# Fitting a Nanobody to a DUF3347 Domain

A surface that mixes oily side chains with charged groups poses a double problem: a binder must cover the nonpolar parts while finding partners for the polar atoms it takes out of water. This site on a DUF3347 domain-containing protein from Flavobacteriales is such a surface, with methionines and aromatic rings lying beside acidic residues and exposed backbone. All structures and binding outcomes described here come from computation, not from measurement.

Target sequence: MKKYIITAVFSLFSMISISAQSKSNAQVSKLYQNYITIKAALASDDADKASKAATEFIKTASTIDYKVVSEGNLTILKKDATAISEARNINSQRENFFNLSDNMIALTKQFKLSDKPVFVQYCPMADGSWLSSEKQIVNPYYGSKMLSCGSVKSEIK

Starting nanobody (VHH): QVQLVESGGGLVQAGGSLRLSCAASGRTSIISNTGWYRQAPGKQRELVAAITSGGGTYYGDFVKGRFTISRGNAKNTVYLQMNSLSVEDTAVYYCAAVEIRYPGGGSYGRQLDLYWGQGTQVTVSS

Modelled complex:
């Protein structure tokens, strides 16, 4: 008949129900909001705002208890954000945003990033994904060059 | 290095069909993904359809099964079959192609080189 993709996803559903403590939820949610600010800056072609937003992301990541988000995850997220913060041009920032987005998407497998829906969006021309709080496509990899490139791939909660 | 030429646009009545073609020339072996975008007066350019090097296809939400993207046998031409056209489909349609490169260090993502055609006008009359 059709392909059987169901079994590949089955085990992930049983682990999603593990919730964080309320204090750690607030810190993780703030980190997510910092990510969204980086995304918005890149979508608007604004390298200065992207750098400033990445700095705030690093500050937030540095406040998160490693018992909530592992030291390994926080180290990788800070490395990705530092590459964006230190870059002085939009193209270099976007190149590094692929890694930050992939690692933030991986975080959704273990943590609830927001009380409101979170969307995984995908642009086939970039072969790249990102997270968004809204269904409307505002592409961070292309900005004004292809602002509407993408579609909602999945919804988390 | 890569030139894209669209054809097949024109005037069509609502409910009608058009087939757009995008012919690529130059260093076409570097092209990873190809797509169609449109821009209506007063609106931003939006994705209509994309086809990846592996043959996967993607469509904008407004397409709703009316359009089909495909690749020609020689893979230098990409088509957009547009059926059940309505006035809201009136726009300039652009072909786009992307080279995706992974920089030397490799660990920091990818570079995107974007090529556009000059566009072809599609006008749907009521």
């Amino acid at each position: 008949m059709k392909k059987y993709i169901i079994t590949a996803v089955f085990s992930l559903f049983s682990m999603i129900s593990i919730s964080a403590q309320s204090k750690s939820n607030a810190q993780v949610s703030k980190l997510y909001q910092n990510y969204i600010t980086i995304k918005a800056a890149l979508a608007s072609d604004d390298a200065d705002k992207a750098s400033k937003a990445a700095t705030e992301f690093i500050k937030t990541a540095s406040t998160i208890d490693y018992k909530v988000v592992s030291e390994g995850n926080l180290t990788i997220l800070k490395k990705d954000a530092t590459a964006i913060s230190e870059a002085r041009n939009i193209n270099s920032q976007r190149e590094n945003f692929f890694n930050l987005s992939d690692n933030m998407i991986a975080l959704t497998k273990q943590f609830k990033l927001s009380d409101k829906p979170v969307f995984v969006q995908y642009c086939p021309m970039a072969d790249g994904s990102w997270l968004s709080s809204e269904k409307q496509i505002v592409n961070p990899y292309y900005g004004s060059k292809m602002l509407s490139c993408g579609s909602v791939k999945s919804e988390i909660k | 290095q890569v030139q894209l030429v669209e054809s097949g646009g024109g005037l069509v009545q609502a409910g009608g069909s058009l087939r757009l073609s995008c012919a690529a020339s130059g260093r076409t072996s570097i092209i990873s993904n190809t797509g169609w975008y449109r821009q209506a007066p007063g609106k931003q350019r939006e994705l209509v359809a994309a086809i990846t090097s592996g043959g996967g296809t993607y469509y904008g939400d407004f397409v709703k099964g009316r359009f089909t993207i495909s690749r020609g046998n020689a893979k230098n031409t990409v088509y957009l079959q547009m059926n059940s056209l309505s006035v809201e489909d009136t726009a300039v349609y652009y072909c786009a192609a992307v080279e995706i490169r992974y920089p030397g260090g490799g660990s920091y993502g990818r570079q995107l080189d974007l090529y556009w055609g000059q566009g072809t006008q599609v006008t749907v009359s009521s």

Numbering runs sequentially along each chain and follows no antibody scheme. At the start, the binder's three recognition loops, CDR1 to CDR3, converge on target Met125, while its framework covers target Met146. CDR3 also reaches target Asp127, on a strand, and the helical residues Glu95 and Phe98. Each step changes the binder and compares the result with the incumbent, the best design so far.

## 1. Tyr58Trp + Arg110Lys

Tyr58 in CDR2 rests against target Tyr122 and Pro124. Arg110 in CDR3 lies on target Phe98 and holds Asp127 through a salt bridge and a hydrogen bond to its backbone.

The predicted effect is neutral, and the incumbent stays. Trp58 retains only target Pro124. Lys110 lacks the salt bridge, but still meets target Phe98 and bonds to the backbone of Ala126 and Asp127, which may compensate.

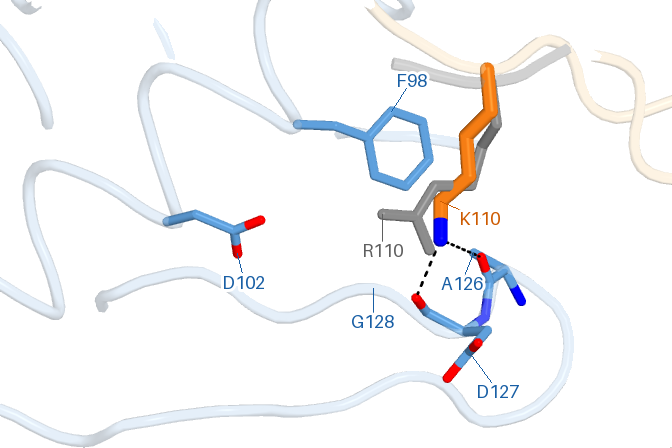
Arg110Lys, with the old side chain gray, the new one orange, and target residues including Phe98, Ala126 and Asp127 blue. In every panel, a dashed line is a polar contact in that particular model; the discussion ignores those that don't recur across predictions.

## 2. Tyr108Ser

Tyr108 in CDR3 only grazes target Lys79, Asn96 and Asn99. Serine leaves predicted binding about level and is not kept. It merely brushes target Asn99, and the ease of losing the ring suggests that it contributes little here.

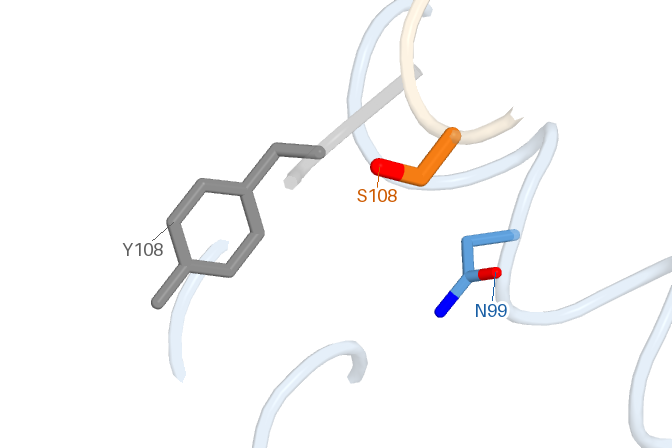
Tyr108Ser beside target Asn99, with the old binder laid onto the new pose.

## 3. Gly35Tyr + Arg110His

Gly35 in CDR1 sits at the edge of target Met125, while Arg110 spans target Phe98 and Asp127. The pair of changes is predicted to diminish binding sharply and is discarded.

The variant cannot be placed reliably, so its contacts are unknown. Tyrosine may crowd a space that suits glycine, or histidine may lack arginine's reach.

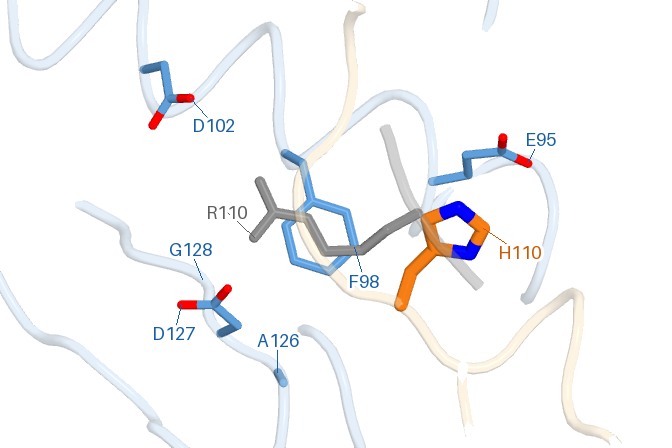
Arg110His among target residues including Glu95, Phe98 and Asp127.

## 4. Ala97Phe

Ala97 in CDR3 makes marginal contact with target Met125. Predicted binding hardly moves with phenylalanine, so alanine remains. The ring finds no lasting partner on the target, and added nonpolar surface presumably helps only when it has something to cover.

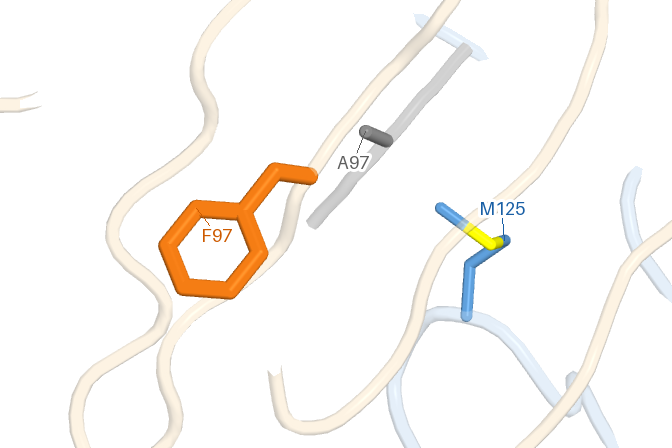
Ala97Phe shown with target Met125.

## 5. Ala96Phe + Gln111Thr

In CDR3, Ala96 just reaches target Met125, and Gln111 lies against target Glu95 and hydrogen-bonds to it. The predicted effect is positive, making this variant the incumbent.

Phe96 settles against target Met125 and Met146, while Thr111 only skims Glu95. Flexible, sulfur-bearing methionine fits well against aromatic rings, which offers one explanation, but this step cannot divide the credit between the changes.

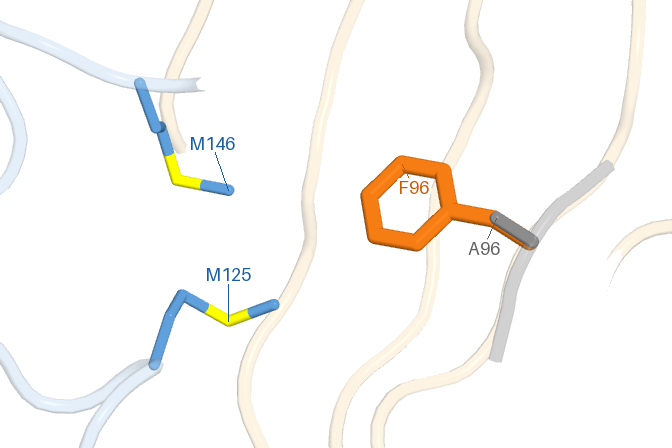
Ala96Phe with target Met125 and Met146, the old binder overlaid on the new pose.

## 6. Gly109Asp + Arg110Glu

The backbone of Gly109 in CDR3 hydrogen-bonds to target Asn99, and neighboring Arg110 pairs with target Asp127. Here the predicted effect is strongly negative, and the incumbent stands.

No dependable binding arrangement emerges. The new carboxylates would approach acidic target Glu95 and Asp127, so repulsion is plausible, as is strain from replacing a flexible glycine.

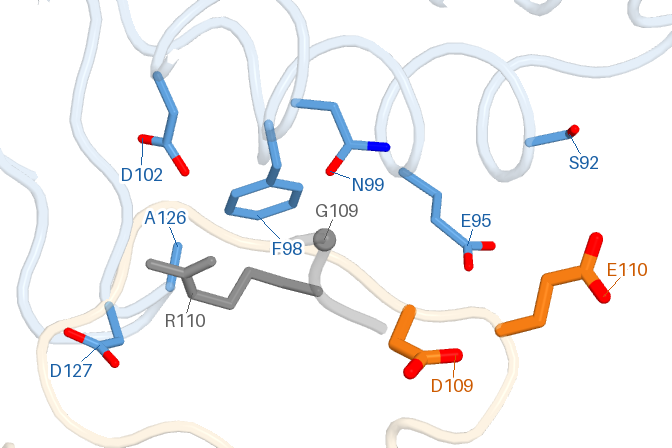
Gly109Asp + Arg110Glu laid onto the earlier pose, near target Glu95, Phe98, Asn99 and Asp127.

## 7. Arg110Gln

Arg110 offers a long stem to target Phe98, and both a hydrogen bond and a positive charge to Asp127. Glutamine makes no appreciable difference to predicted binding and is not adopted.

Gln110 preserves the contact with target Phe98 and the bond to the Asp127 backbone, and binder Thr111 gains a hydrogen bond to target Glu95. The salt bridge thus appears dispensable in this setting.

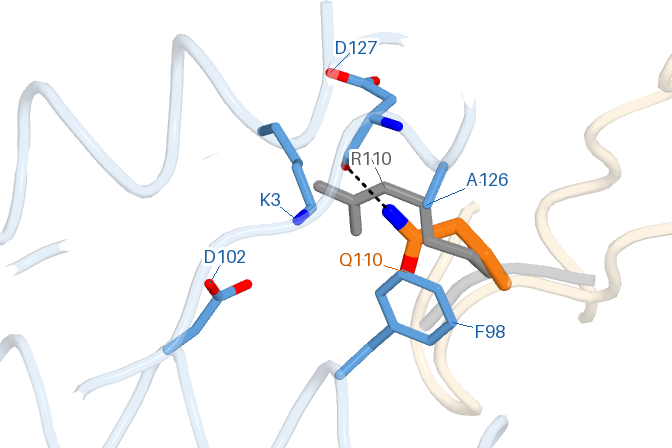
Arg110Gln with target residues including Phe98, Ala126 and Asp127.

## 8. Gly109Leu + Arg110Leu

Gly109 bonds through its backbone to target Asn99, and Arg110 engages target Phe98 and Asp127. Leucine at both positions is predicted to diminish binding greatly, so neither is retained.

The binder's placement becomes uncertain. Since no acid is introduced, repulsion cannot be the cause. Lost hydrogen bonding at position 110 or bulk at 109 could be.

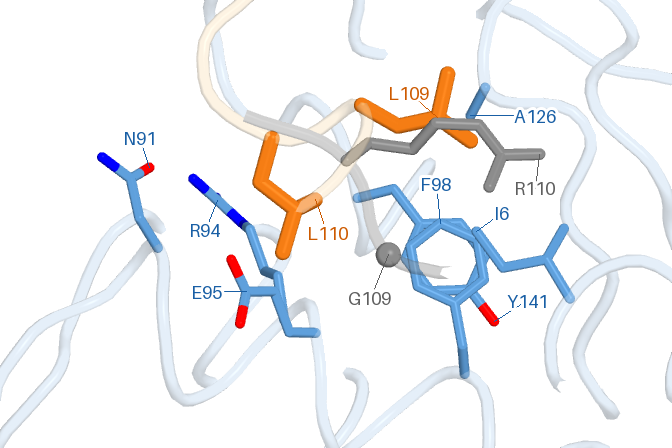
Gly109Leu + Arg110Leu with target residues including Glu95, Phe98 and Ala126.

## 9. Thr57Leu + Tyr108Arg

Thr57 in CDR2 has no consistent target partner, and Tyr108 now leans on target Asn99. Together the changes are predicted to boost binding, and both enter the incumbent.

Leu57 stays clear of the target and Arg108 only grazes target Asn99, so the contacts do not explain the gain. A positive charge might suit the acidic surroundings, but neither change is tested alone.

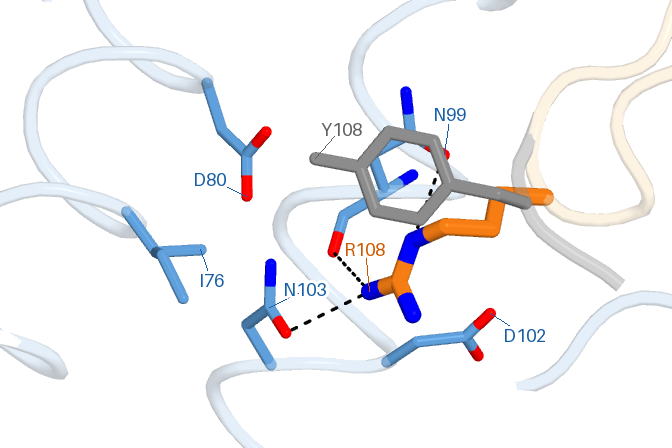
Tyr108Arg with target residues including Asp80, Asn99 and Asp102.

## 10. Asn33Val

Asn33 in CDR1 lies against target Met125. Valine has a positive predicted effect and is carried forward.

Val33 itself makes only faint contact with target Pro124. Elsewhere, framework Arg45 gains a hydrogen bond to the backbone of target Lys145, while binder Ala50, Phe96 and Leu114 lose their packing against target Met125, Met146 and Lys145, respectively. The benefit may come from a small resettling of the interface, or from removing a polar amide from an oily patch.

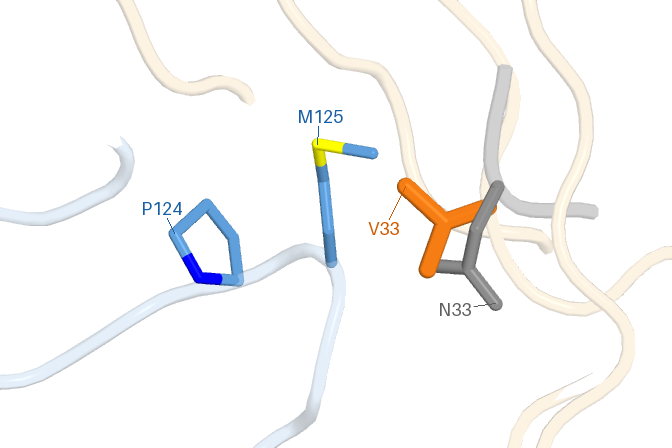
Asn33Val beside target Pro124 and Met125.

## 11. Ile100Trp + Leu112Met

Both CDR3 residues touch target Ala126, and Leu112 also meets target Tyr142. The predicted effect is negative, and the incumbent holds.

Trp100 covers target Ala126 and Asp127 and bonds to the Met125 backbone, while Met112 adds target Phe98 and Tyr141. Although other contacts also form, binder Tyr102, Ser107 and Thr111 lose hydrogen bonds to target Asp127, Asn99 and Glu95, respectively. Richer local packing seems to come at the expense of the rest of the loop.

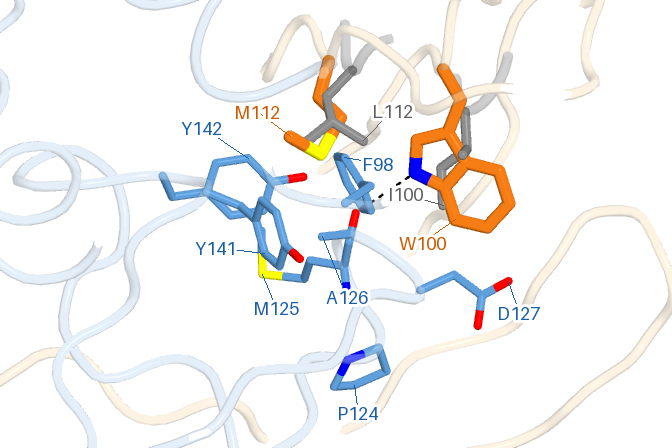
Ile100Trp + Leu112Met among target residues including Phe98, Met125, Ala126 and Tyr142.

## 12. Ile100Val + Gly109Leu

Ile100 rests on target Ala126, and Gly109 now lightly touches target Glu95, Phe98 and Asn99. This combination is predicted to diminish binding severely and is dropped.

The binder shifts, with Leu109 against target Glu95 and Val100 just reaching Asp127. CDR1 gains contacts, but binder Tyr37, Arg45 and Tyr102 lose interactions with target Met146, Lys145 and Asp127, respectively. Bulk at position 109 may displace the binder, though the shorter side chain at 100 could contribute.

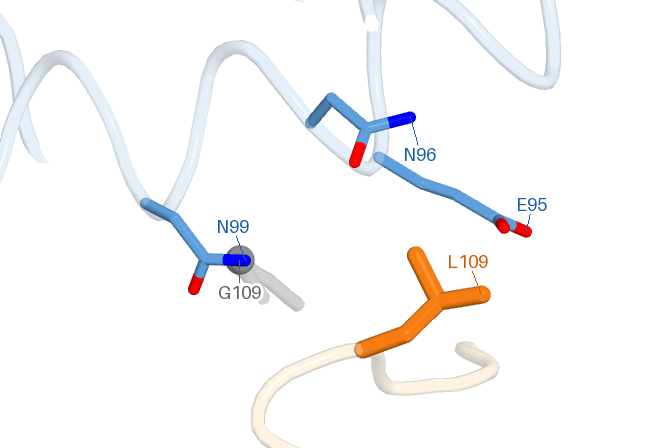
Gly109Leu near target Glu95, Asn96 and Asn99, with the old binder laid onto the new pose.

## 13. Gly56Thr + Phe96Ala

Gly56 in CDR2 makes no persistent target contact, whereas Phe96 sits against target Met125. Predicted binding is essentially unchanged, as is the incumbent.

Thr56 finds no partner, and Ala96 only brushes the target methionines. Binder Arg45 loses its bond to target Lys145, but Val33 and Tyr37 close on target Met125, and Leu114 on target Met146. Neighbors can apparently stand in for the ring, a reason for caution in crediting it for step 5.

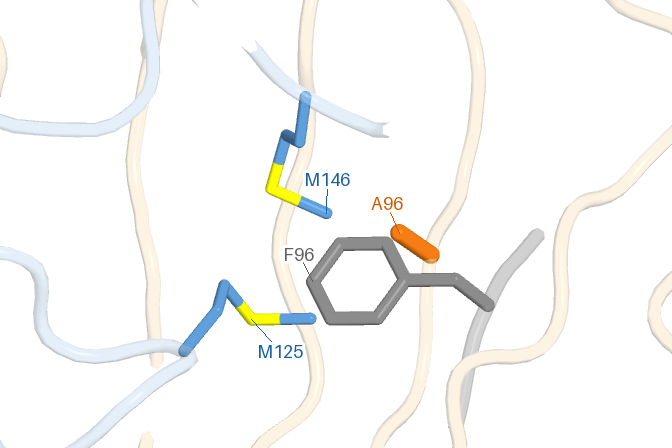
Phe96Ala beside target Met125 and Met146.

## 14. Phe96Met + Arg110Glu

Phe96 covers target Met125, and Arg110 links target Phe98 and Asp127. A large negative effect is predicted, and the variant is set aside.

It yields no trustworthy model of the complex. Because position 96 tolerates alanine, the likelier cause is glutamate facing the like charge of target Asp127.

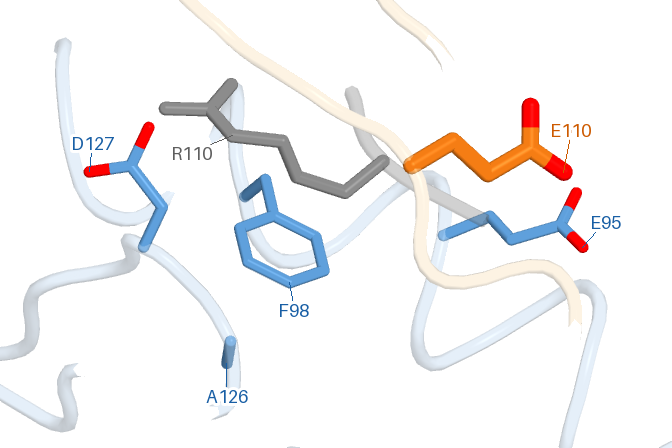
Arg110Glu superimposed on the earlier pose, with target Glu95, Phe98, Ala126 and Asp127.

## 15. Arg108Gly + Arg110Leu

Arg108 skims target Glu95 and Asn99, while Arg110 holds target Phe98 and Asp127. Replacing both is predicted to diminish binding markedly, so the arginines stay.

No clear docking position is found. The loop gives up positive charge near an acidic surface, and leucine's side chain cannot hydrogen-bond. Either loss may matter.

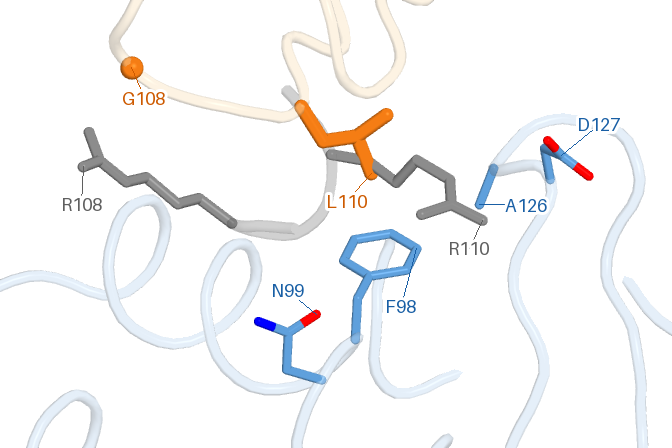
Arg108Gly + Arg110Leu laid onto the earlier pose, with target Phe98, Asn99, Ala126 and Asp127.

## 16. Phe96Gln + Arg110Phe

Phe96 contacts nonpolar target Met125, and Arg110 runs past target Phe98 to Asp127. The predicted effect is heavily negative, and neither change is kept.

The geometry of the complex is unresolved. Plausibly the chemistry is mismatched, with an amide offered to methionine and a plain ring where a hydrogen-bond donor had been.

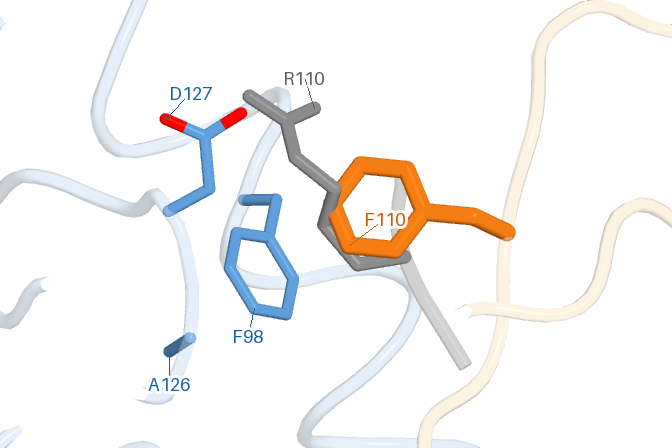
Arg110Phe placed on the earlier pose, with target Phe98, Ala126 and Asp127.

## 17. Arg108Ser + Arg110Lys

Arg108 lies at the fringe of target Glu95 and Asn99, and Arg110 contacts target Phe98 and Asp127. The changes are predicted to diminish binding steeply, leaving the incumbent in place.

Ser108 bonds to target Asn96, and Lys110 keeps target Phe98 and the Asp127 backbone without a salt bridge. Binder Val33 gains target Met125, but Ser107 and Thr111 lose their bonds to target Asn99 and Glu95. Both new residues are tolerated in earlier designs (steps 1 and 2), so their cost seems to depend on context, perhaps through the loop's overall charge and shape.

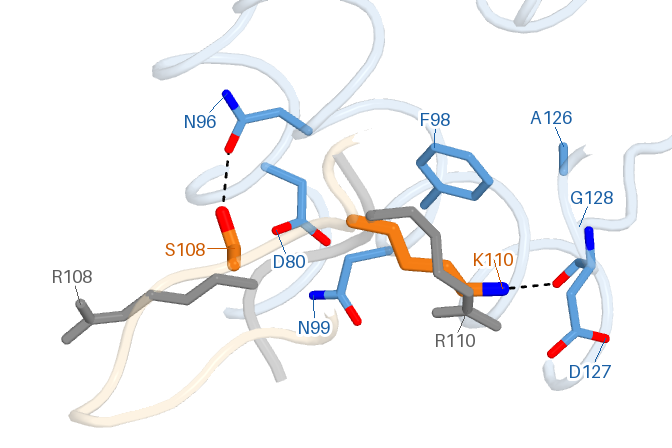
Arg108Ser + Arg110Lys among target residues including Asn96, Phe98, Asn99 and Asp127.

## 18. Arg110Leu + Leu114Gln

Arg110 meets target Phe98 and Asp127, and Leu114 in CDR3 rests on target Tyr142. The predicted effect is strongly negative, and the variant is not carried forward.

Without a reliable placement, the cause is uncertain. Leucine removes a polar tip and glutamine puts one at a nonpolar contact, so both may do harm.

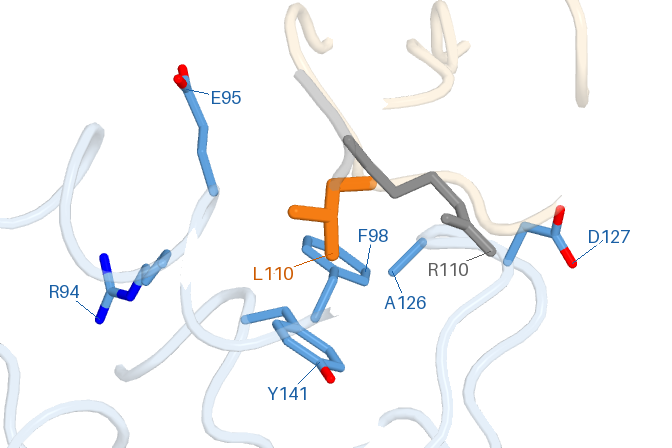
Arg110Leu overlaid on the earlier pose, with target residues including Phe98, Ala126 and Asp127.

## What this target asks of a binder

The best design overall arises in step 10 and carries Asn33Val + Thr57Leu + Ala96Phe + Tyr108Arg + Gln111Thr. It is predicted to bind far better than the start, with a confidently modelled interface.

Final sequence: QVQLVESGGGLVQAGGSLRLSCAASGRTSIISVTGWYRQAPGKQRELVAAITSGGGLYYGDFVKGRFTISRGNAKNTVYLQMNSLSVEDTAVYYCFAVEIRYPGGGSRGRTLDLYWGQGTQVTVSS

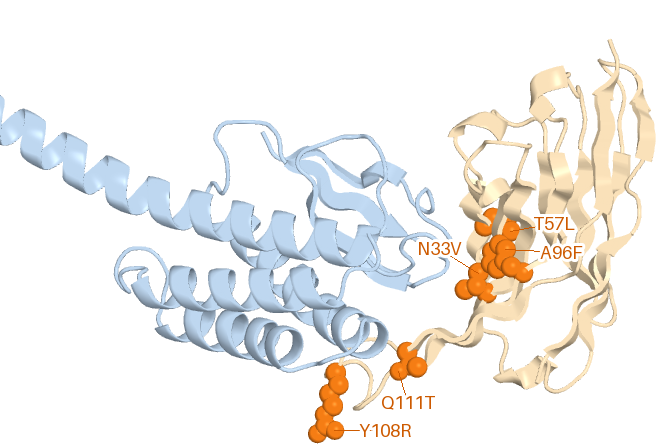
The final complex, with the target pale blue, the binder pale orange, and side chains that differ from the start as orange spheres.

The predictions favor a nonpolar cover for the target's loops. Binder Leu47, Phe96 and Val98 surround target Met125, although position 96 also accepts alanine. Binder Tyr37 and Arg45 cover target Met146, and Tyr58 meets target Tyr122 and Pro124. Medium-sized aliphatic residues at binder positions 100, 112 and 114 suit target Ala126 and Tyr142. Valine is favored over asparagine at 33, while Phe96 with Thr111 and Leu57 with Arg108 are supported only as pairs.

On the polar side, the predictions favor hydrogen bonds from binder Tyr102, Ser107 and Thr111 to target Asp127, Asn99 and Glu95. Binder position 110 appears to need a long hydrogen-bond donor that lies along target Phe98 and reaches the Asp127 backbone: arginine, glutamine where tested, or lysine in some contexts. Every variant with glutamate, leucine, histidine or phenylalanine there fares far worse, as does every one replacing Gly109, though each carries a second change. The predictions therefore favor keeping that glycine, avoiding acids in this stretch of CDR3, and declining extra bulk that costs the loop its hydrogen bonds.